Reshaping a minibinder against a cyanobacterial SPOR domain-containing protein

A binder for this site on a SPOR domain-containing protein from Cyanobacteriota faces a mixed surface. Aromatic rings and prolines lie among positively charged side chains and the polar backbone of strands and loops. The chemical problem is to cover the nonpolar parts while finding partners for any polar groups cut off from water.

Target sequence: MVTRSSSQISLASSSSQSPTSPMEPTPIFSQKLVDRCHILLPDTPKPTSAIYYEGQYYAYVKFFPTVETARQKAALLTQRGNSVLLTRVPKGLVLWVYEPDAQPVSGSVSK

Starting binder, 66 residues: MSEQEVREIFEAIMPEEADEFAREYREARRKGIKAAMAFFDRNRKRYGGEHADVFDFMKEEVKKEQ

This is the structural model for those sequences.
């Protein structure tokens, strides 16, 4: 029977041949959901501001008042091979970069 | 810009100092916009230029309240 149902071989959404995931944007978290701390990096004598997330330390890079500029910088760092996160604060975003050699400072600030 | 917004921004970078920083901001802001701008300039120097981008941003935001 040739019914309208047979047009269900759906050339539409399920046969969308672009199943490739879009490039994933840098995640944005509420600042309240990450653990703040300070870390020491090799070659820097002073502690630097950081967050602890999923067992890894991310060092402060910069504050951005607009989402567009924050995402542009995050994408650039990602293209250079860095792992980065964004956190949301009033009137802007903070960008953090993964530091595999970080050592947490004893007595660092808690969450 | 409110005291609570200042507290939350500063808490992201120096959480143990955020309450005091926000209270000092409120006092400076009660004196006027120029006093609040000077407050951010003093703190920019106090922290040795660390997080200068945050202090500069907050200074410009309060300046817009004129």
């Amino acid at each position: 029977m040739v019914t309208r149902s047979s047009s269900q071989i759906s050339l539409a959404s399920s046969s969308s041949q672009s199943p490739t995931s879009p490039m994933e944007p840098t995640p944005i978290f509420s600042q309240k959901l990450v653990d703040r701390c300070h870390i020491l990096l090799p070659d820097t004598p002073k502690p630097t501001s950081a967050i602890y997330y999923e067992g890894q330390y991310y060092a402060y890079v910069k504050f951005f008042p607009t989402v567009e500029t924050a995402r542009q910088k995050a994408a650039l760092l990602t293209q250079r091979g860095n792992s980065v996160l964004l956190t949301r604060v009033p009137k802007g975003l903070v960008l953090w970069v993964y530091e595999p050699d970080a050592q947490p400072v004893s007595g660092s600030v808690s969450k | 810009m409110s005291e609570q917004e200042v507290r939350e921004i500063f808490e992201a970078i120096m959480p143990e100092e955020a309450d005091e920083f926000a209270r000092e901001y409120r006092e400076a802001r009660r004196k006027g916009i120029k006093a609040a701008m000077a407050f951010f300039d003093r703190n920019r120097k106090r922290y040795g230029g660390e997080h200068a981008d945050v202090f500069d941003f907050m200074k410009e935001e309060v300046k817009k309240e004129q």

All structures and outcomes here are computed predictions, with no measured affinities behind them.

In the starting model, the binder's first helix lies against target Gln31, Arg36, Tyr60 and Pro90. Its fourth helix meets target Tyr60, Phe63, Pro65 and Lys91, and the loop before that helix reaches target Ser49. Each step makes one replacement in the parent sequence, meaning the best design so far, and only improvements are carried forward.

The first step puts tryptophan in place of Glu61, a fourth-helix residue that rests against target Lys91 and forms a salt bridge with it. Against the target, the tryptophan form is predicted to perform on a par with the parent sequence, so Glu61 stays. The ring still touches Lys91, which gains a salt bridge to binder Glu5. The original charge pair appears replaceable.

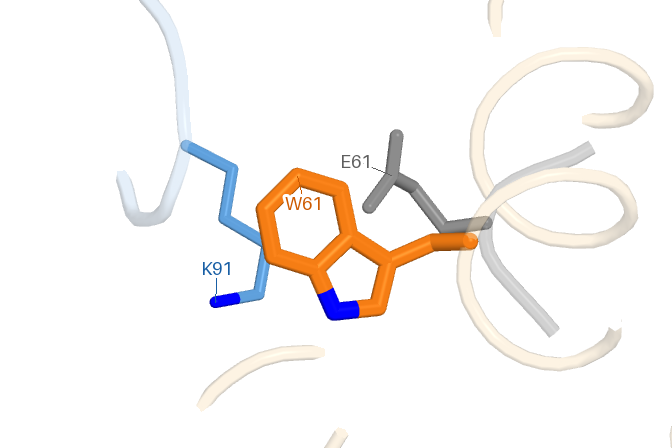
Tryptophan (orange) in place of binder Glu61 (gray), with target Lys91 in blue. Dashes in these pictures mark polar contacts in a single prediction; the discussion ignores those that don't recur across predictions.

Next comes histidine in place of Phe57, whose ring extends from the fourth helix to target Phe63, Pro65 and Lys91. Following this replacement, the modelled complex shows impaired binding. No reliable pose emerges to inspect, but a smaller, more polar ring plausibly suits this largely nonpolar patch less well.

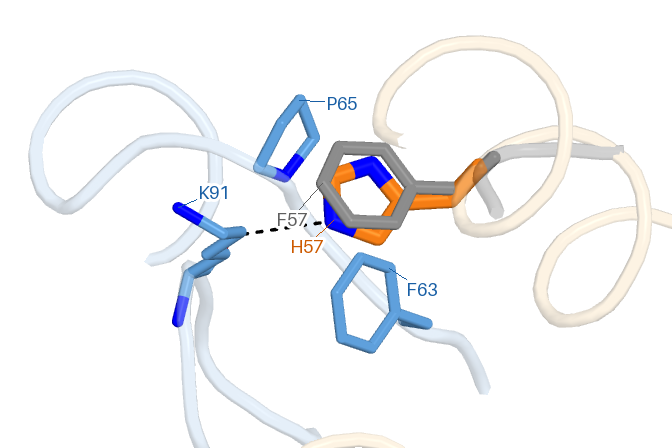
Histidine in place of binder Phe57, with target Phe63, Pro65 and Lys91.

The third step tries glutamine in place of Glu50, a loop residue that only grazes target Pro47, Thr48 and Ser49. In predicted binding, glutamine makes the binder superior to the parent sequence, and it is kept. Gln50 merely brushes target Pro47, while the backbone of binder Ile13 gains a hydrogen bond to target Ser49. Removing the charge may help the surrounding interface settle.

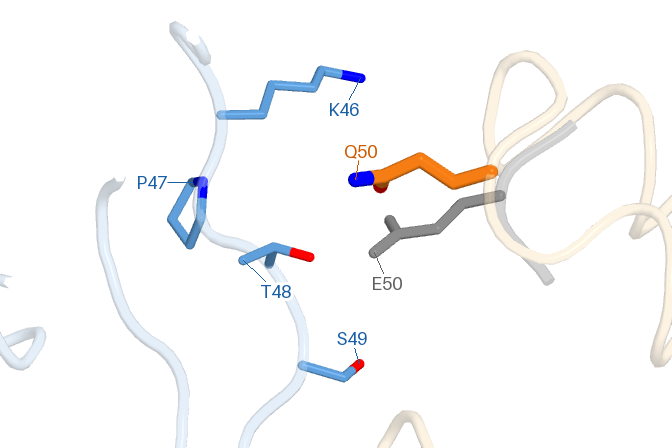
Glutamine in place of binder Glu50, with target Lys46, Pro47, Thr48 and Ser49.

Tyrosine in place of Phe57 then adds a hydroxyl to the ring that meets target Phe63, Pro65 and Lys91. This variant is expected to be a weaker binder than the parent sequence. Tyrosine keeps those neighbours, but binder Met1 and Glu61 lose their hold on target Lys91. As with histidine, added polarity seems unwelcome, and the extra length may also disturb the lysine.

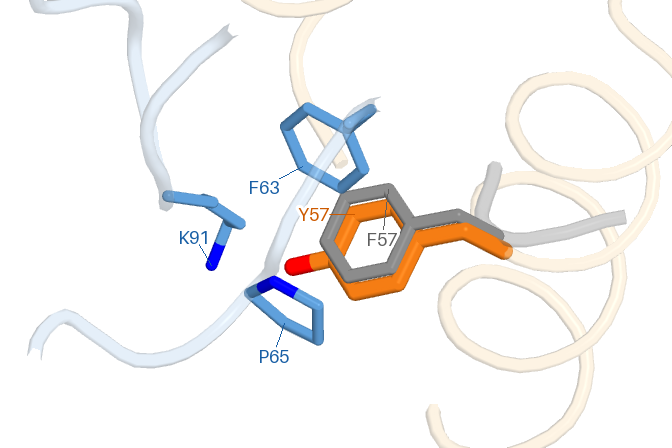
Tyrosine in place of binder Phe57, with target Phe63, Pro65 and Lys91.

The fifth step puts isoleucine in place of Val54, a fourth-helix residue lying against target Phe63. Its computed effect, relative to the parent sequence, is to improve binding, so Ile54 joins Gln50. The longer side chain retains Phe63 and also reaches target Tyr60. One extra carbon probably fills spare room beside the aromatic rings.

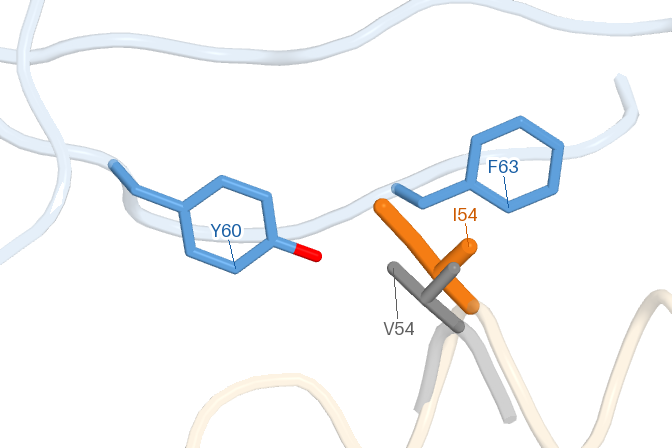
Isoleucine in place of binder Val54, with target Tyr60 and Phe63.

On the same helix, tyrosine in place of Lys59 alters a residue with no lasting target contact. Introduced into the binder, it gives a predicted affinity that is about conserved, and Lys59 stays. Tyrosine finds no regular partner either, which likely explains the indifference.

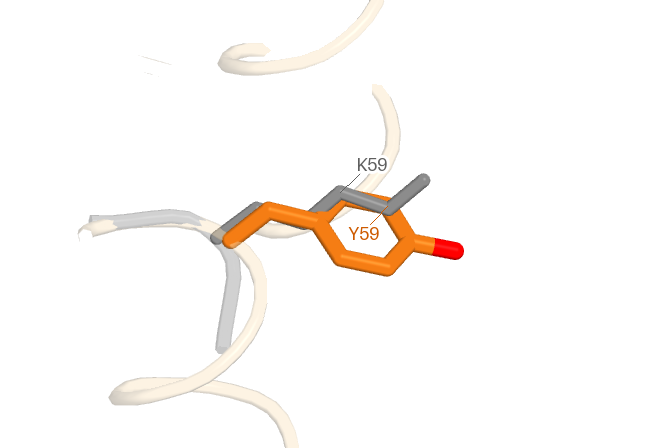
Tyrosine in place of binder Lys59, with no target residue near enough to draw.

The seventh step tries glutamate in place of Met1, the binder's terminal residue, which leans on target Lys91. The glutamate form is predicted to perform far worse than the parent sequence. It still touches Lys91 but forms no salt bridge. The contacts do not explain so large a loss, though methionine may be the better companion for the lysine's hydrocarbon stem.

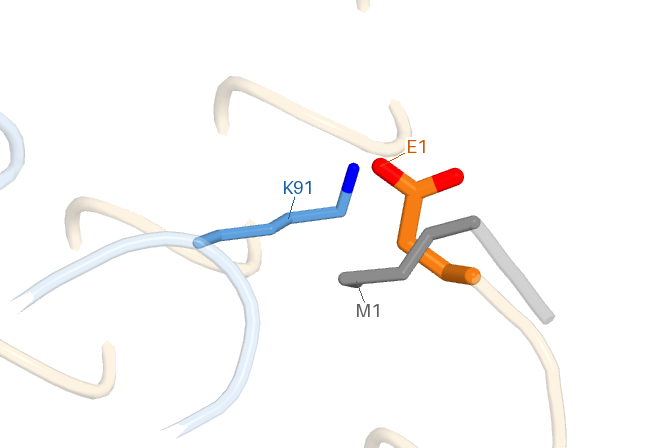
Glutamate in place of binder Met1, with target Lys91.

Next is glutamate in place of Gly49, a binder loop residue that has no settled contact with the target. Following this replacement, the modelled complex shows greatly improved binding, and Glu49 enters the parent sequence. The glutamate has no steady partner either, yet the contacts around it change. Binder Gln50 gains a hydrogen bond to the backbone of target Lys46, and binder His51 settles against target Thr48. The backbone of binder Ala12 now bonds to target Ser49, while Ala12 leaves target Gln31 and His51 gives up one hydrogen bond to that serine. The benefit is probably indirect: replacing a flexible glycine may favor a loop shape that fits the target.

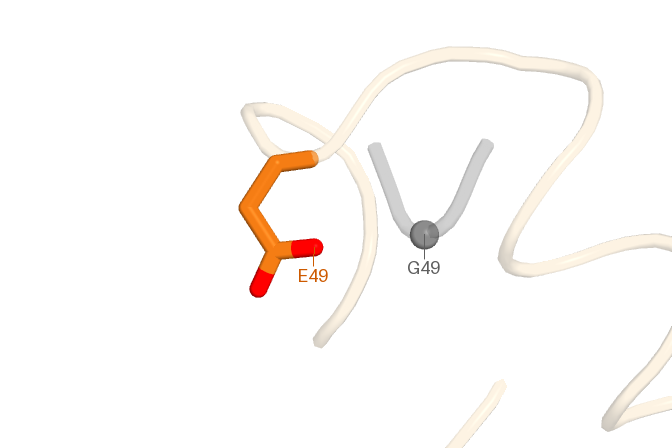
Glutamate in place of binder Gly49, with no target residue near enough to draw.

The ninth step puts glutamine in place of Lys45, a third-helix residue that just brushes target Lys46. In computed binding, this leaves the binder on par with the parent sequence, and it is not kept. Glutamine's contact is equally faint, suggesting that there is little repulsion between the lysines to relieve.

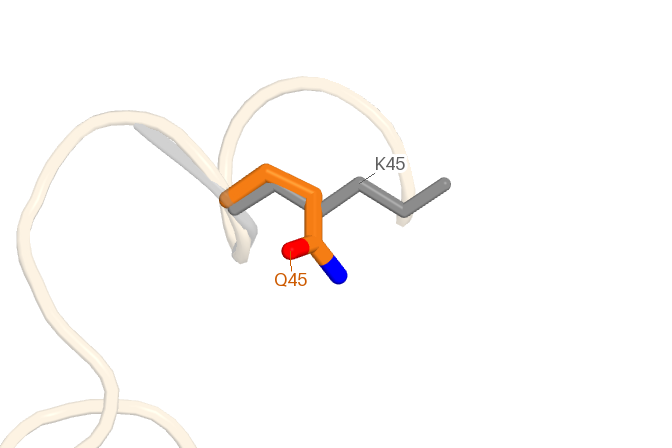
Glutamine in place of binder Lys45, with no target residue near enough to draw.

Asparagine in place of Glu61 revisits the side chain that lies along target Lys91 and pairs with its charge. The variant is predicted to be about as effective a binder as the parent sequence, which stays unchanged. Asparagine touches the lysine without a salt bridge. Together with the tryptophan result, this suggests that the bridge adds little, as is common for charge pairs exposed to water.

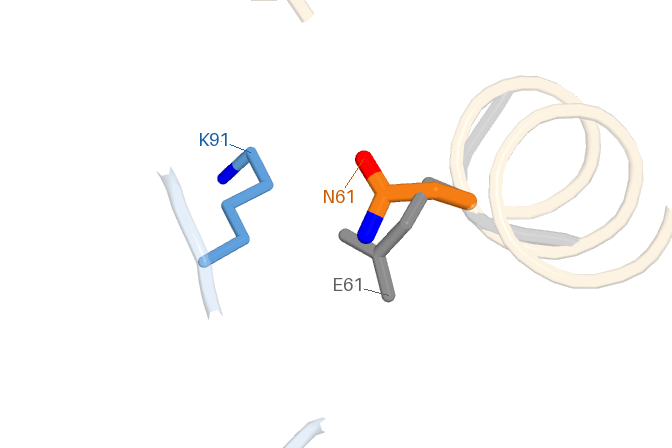
Asparagine in place of binder Glu61, with target Lys91.

The eleventh step tries tyrosine in place of Ile54, which sits against target Tyr60 and Phe63. Its predicted effect is to reduce binding sharply. Tyrosine keeps both neighbours and reaches target Val94, and binder His51 regains a hydrogen bond to target Ser49. However, binder Glu5 leaves target Pro90, and the bonds from binder Ala12 to target Ser49 and from binder Gln50 to target Lys46 disappear. A space that suits isoleucine better than valine seems too small for tyrosine, which may shift the binder.

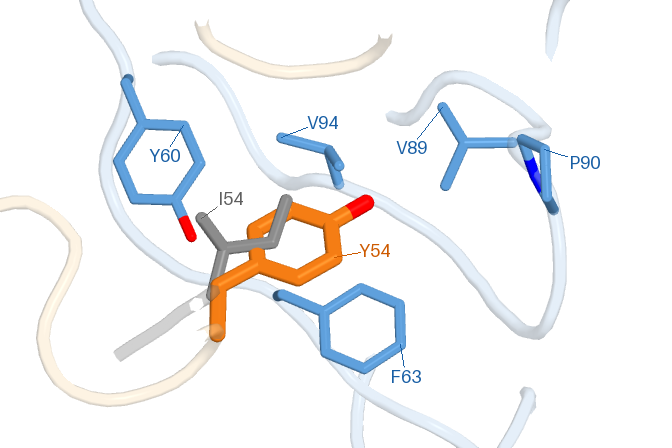
Tyrosine in place of binder Ile54, with target Tyr60, Phe63, Val89, Pro90 and Val94.

In the second helix, serine in place of Glu16 shortens a side chain that skims target His38 and Ser110. The replacement gives a modelled affinity that is essentially conserved, so Glu16 stays. Serine has no persistent contact, and binder Ile13 loses its backbone hydrogen bond to target Arg36. Neither that bond nor the glutamate appears essential here.

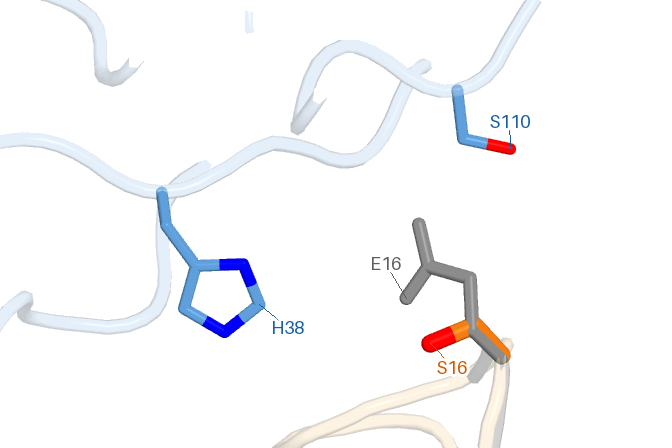
Serine in place of binder Glu16, with target His38 and Ser110.

The thirteenth step puts leucine in place of His51, a loop residue that touches target Thr48 and Tyr60 and hydrogen-bonds to the backbone of target Ser49. The leucine form is expected to perform far worse than the parent sequence. Of those partners, only Tyr60 remains. Backbone bonds from binder Glu11, Ala12 and Ile13 to target Arg36, Ser49 and His38, respectively, also vanish. New contacts, including a salt bridge from binder Asp53 to target Lys62, do not compensate. Histidine probably aligns this region by combining packing with a hydrogen bond that leucine's side chain cannot make.

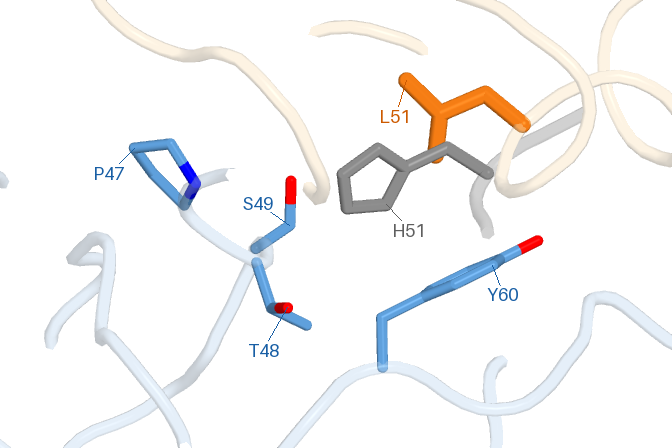
Leucine in place of binder His51, with target Pro47, Thr48, Ser49 and Tyr60.

In the first helix, arginine in place of Ile9 changes a residue that rests on target Pro90. Following this replacement, the complex shows severely impaired binding in the prediction. Its pose is too uncertain to assign contacts, but a long, charged side chain is likely a poor match for the proline's nonpolar ring.

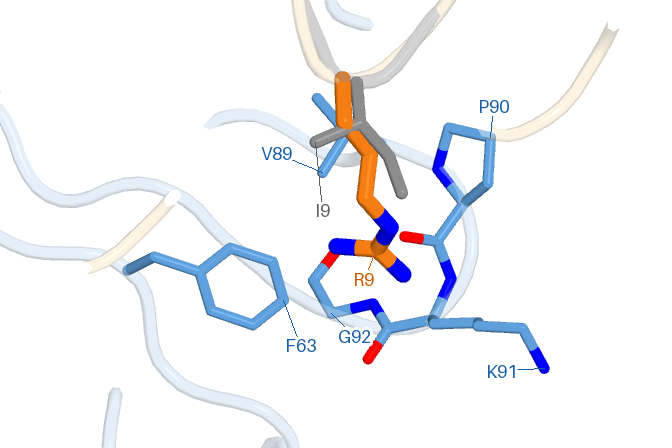
Arginine in place of binder Ile9, laid onto the parent's pose, with target Phe63, Val89, Pro90, Lys91 and Gly92.

Threonine in place of Ile9 puts a smaller branched residue at the same contact with target Pro90. In predicted binding, it makes the binder far inferior to the parent sequence. Threonine holds no steady contact, binder Ile54 loses target Tyr60, and binder Glu61 loses its salt bridge to target Lys91. Both replacements of Ile9 point to a need for nonpolar bulk.

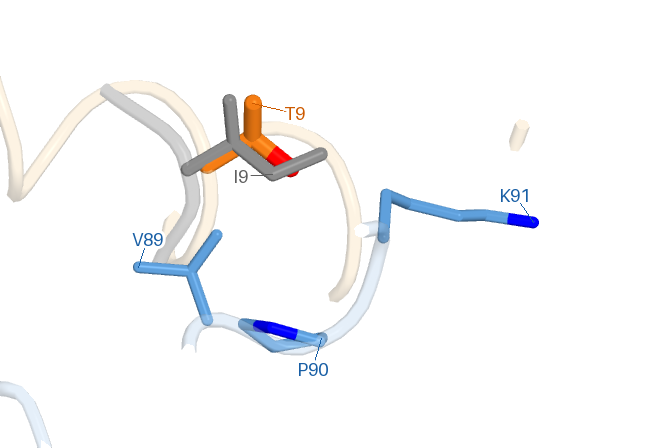
Threonine in place of binder Ile9, with target Val89, Pro90 and Lys91.

The sixteenth step tries alanine in place of Asp53. This fourth-helix residue lies against target Lys62 and hydrogen-bonds to target Tyr60 and the backbone of target Phe63. The variant is computed to be a much weaker binder than the parent sequence. No dependable pose results, but a methyl group can make neither hydrogen bond, so the loss of a polar anchor is the likely cause.

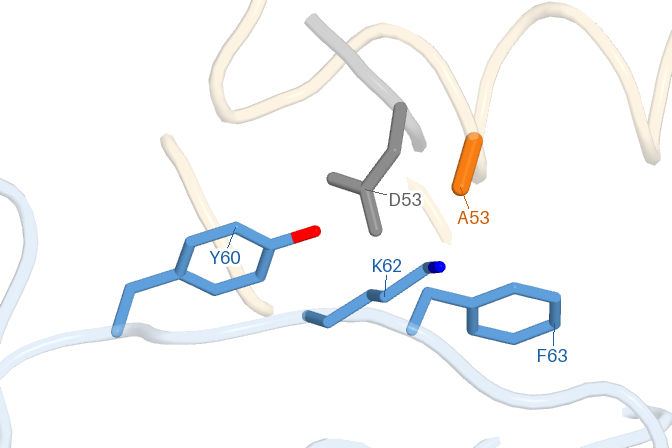
Alanine in place of binder Asp53, with target Tyr60, Lys62 and Phe63.

Leucine in place of Gly48 adds a side chain where the binder's loop scarcely reaches target Lys46. Relative to the parent sequence, the modelled effect is a large reduction in binding. Leucine does lie against Lys46, but binder Gln50 loses its bond to that residue's backbone. The first helix also changes partners, with binder Ile13 giving up its bond to target Arg36 and taking over target Ser49 from binder Ala12. The loop may need glycine's small size or backbone freedom at this position.

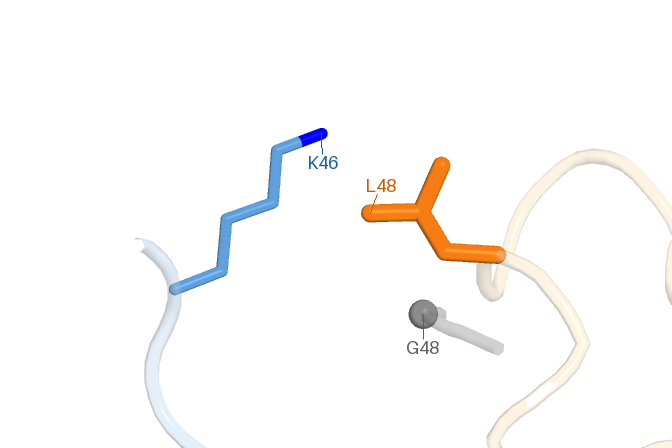
Leucine in place of binder Gly48, with target Lys46.

The eighteenth step puts tyrosine in place of Glu16, the second-helix residue in glancing contact with target His38 and Ser110. Introduced into the binder, it gives a predicted affinity that is badly compromised. Tyrosine finds no stable partner, binder Gln50 loses its hydrogen bonds to target Lys46 and Thr48, and binder Ile54 parts from target Tyr60. Since serine is tolerated, bulk is a likelier cause than lost charge, although the contacts do not show how the disturbance spreads.

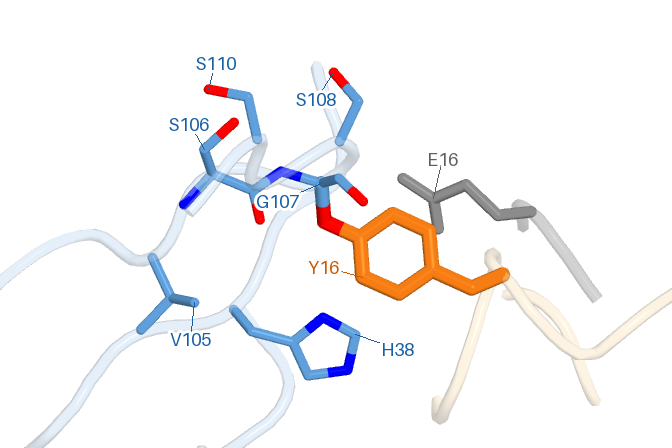
Tyrosine in place of binder Glu16, with target His38, Val105, Ser106, Gly107, Ser108 and Ser110.

The best design overall carries glutamate in place of Gly49, glutamine in place of Glu50 and isoleucine in place of Val54. It is predicted to bind far better than the starting design, and its interface is modelled with confidence.

Final binder sequence: MSEQEVREIFEAIMPEEADEFAREYREARRKGIKAAMAFFDRNRKRYGEQHADIFDFMKEEVKKEQ

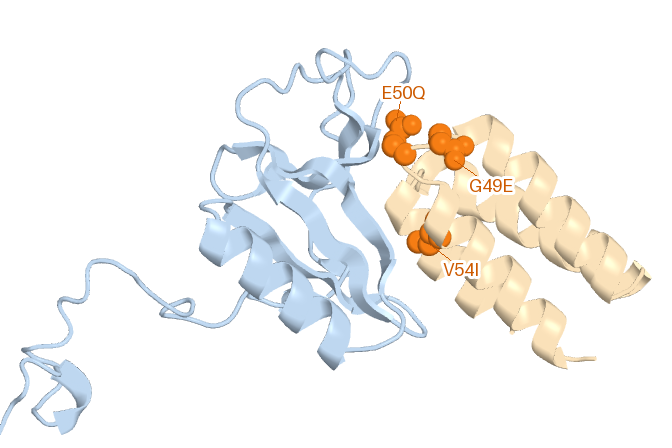
The whole final complex, with the target pale blue, the binder pale orange and the side chains that differ from the start as orange spheres.

For this target, the predictions favor closely fitted nonpolar side chains: binder Ile9 on target Pro90, binder Ile54 against target Tyr60 and Phe63, and binder Phe57 among target Phe63, Pro65 and Lys91. They also prefer methionine to glutamate at binder position 1. Beside this packing they favor polar anchors, with binder His51 bonding to target Ser49 and binder Asp53 to target Tyr60 and Phe63, while the backbone of binder residues 11 to 13 engages target Arg36, His38 and Ser49. In the binder's loop, the preferred combination is Gly48, Glu49 and a neutral Gln50.

Binder positions 45, 59 and 61 tolerate the replacements tried, with no predicted gain. The predictions argue against polar or charged replacements at binder positions 9 and 57, tyrosine-sized bulk at 16 and 54, a large side chain at 48, and the removal of hydrogen-bonding groups at 51 and 53. They favor an added contact only when the rest of the interface can stay in place.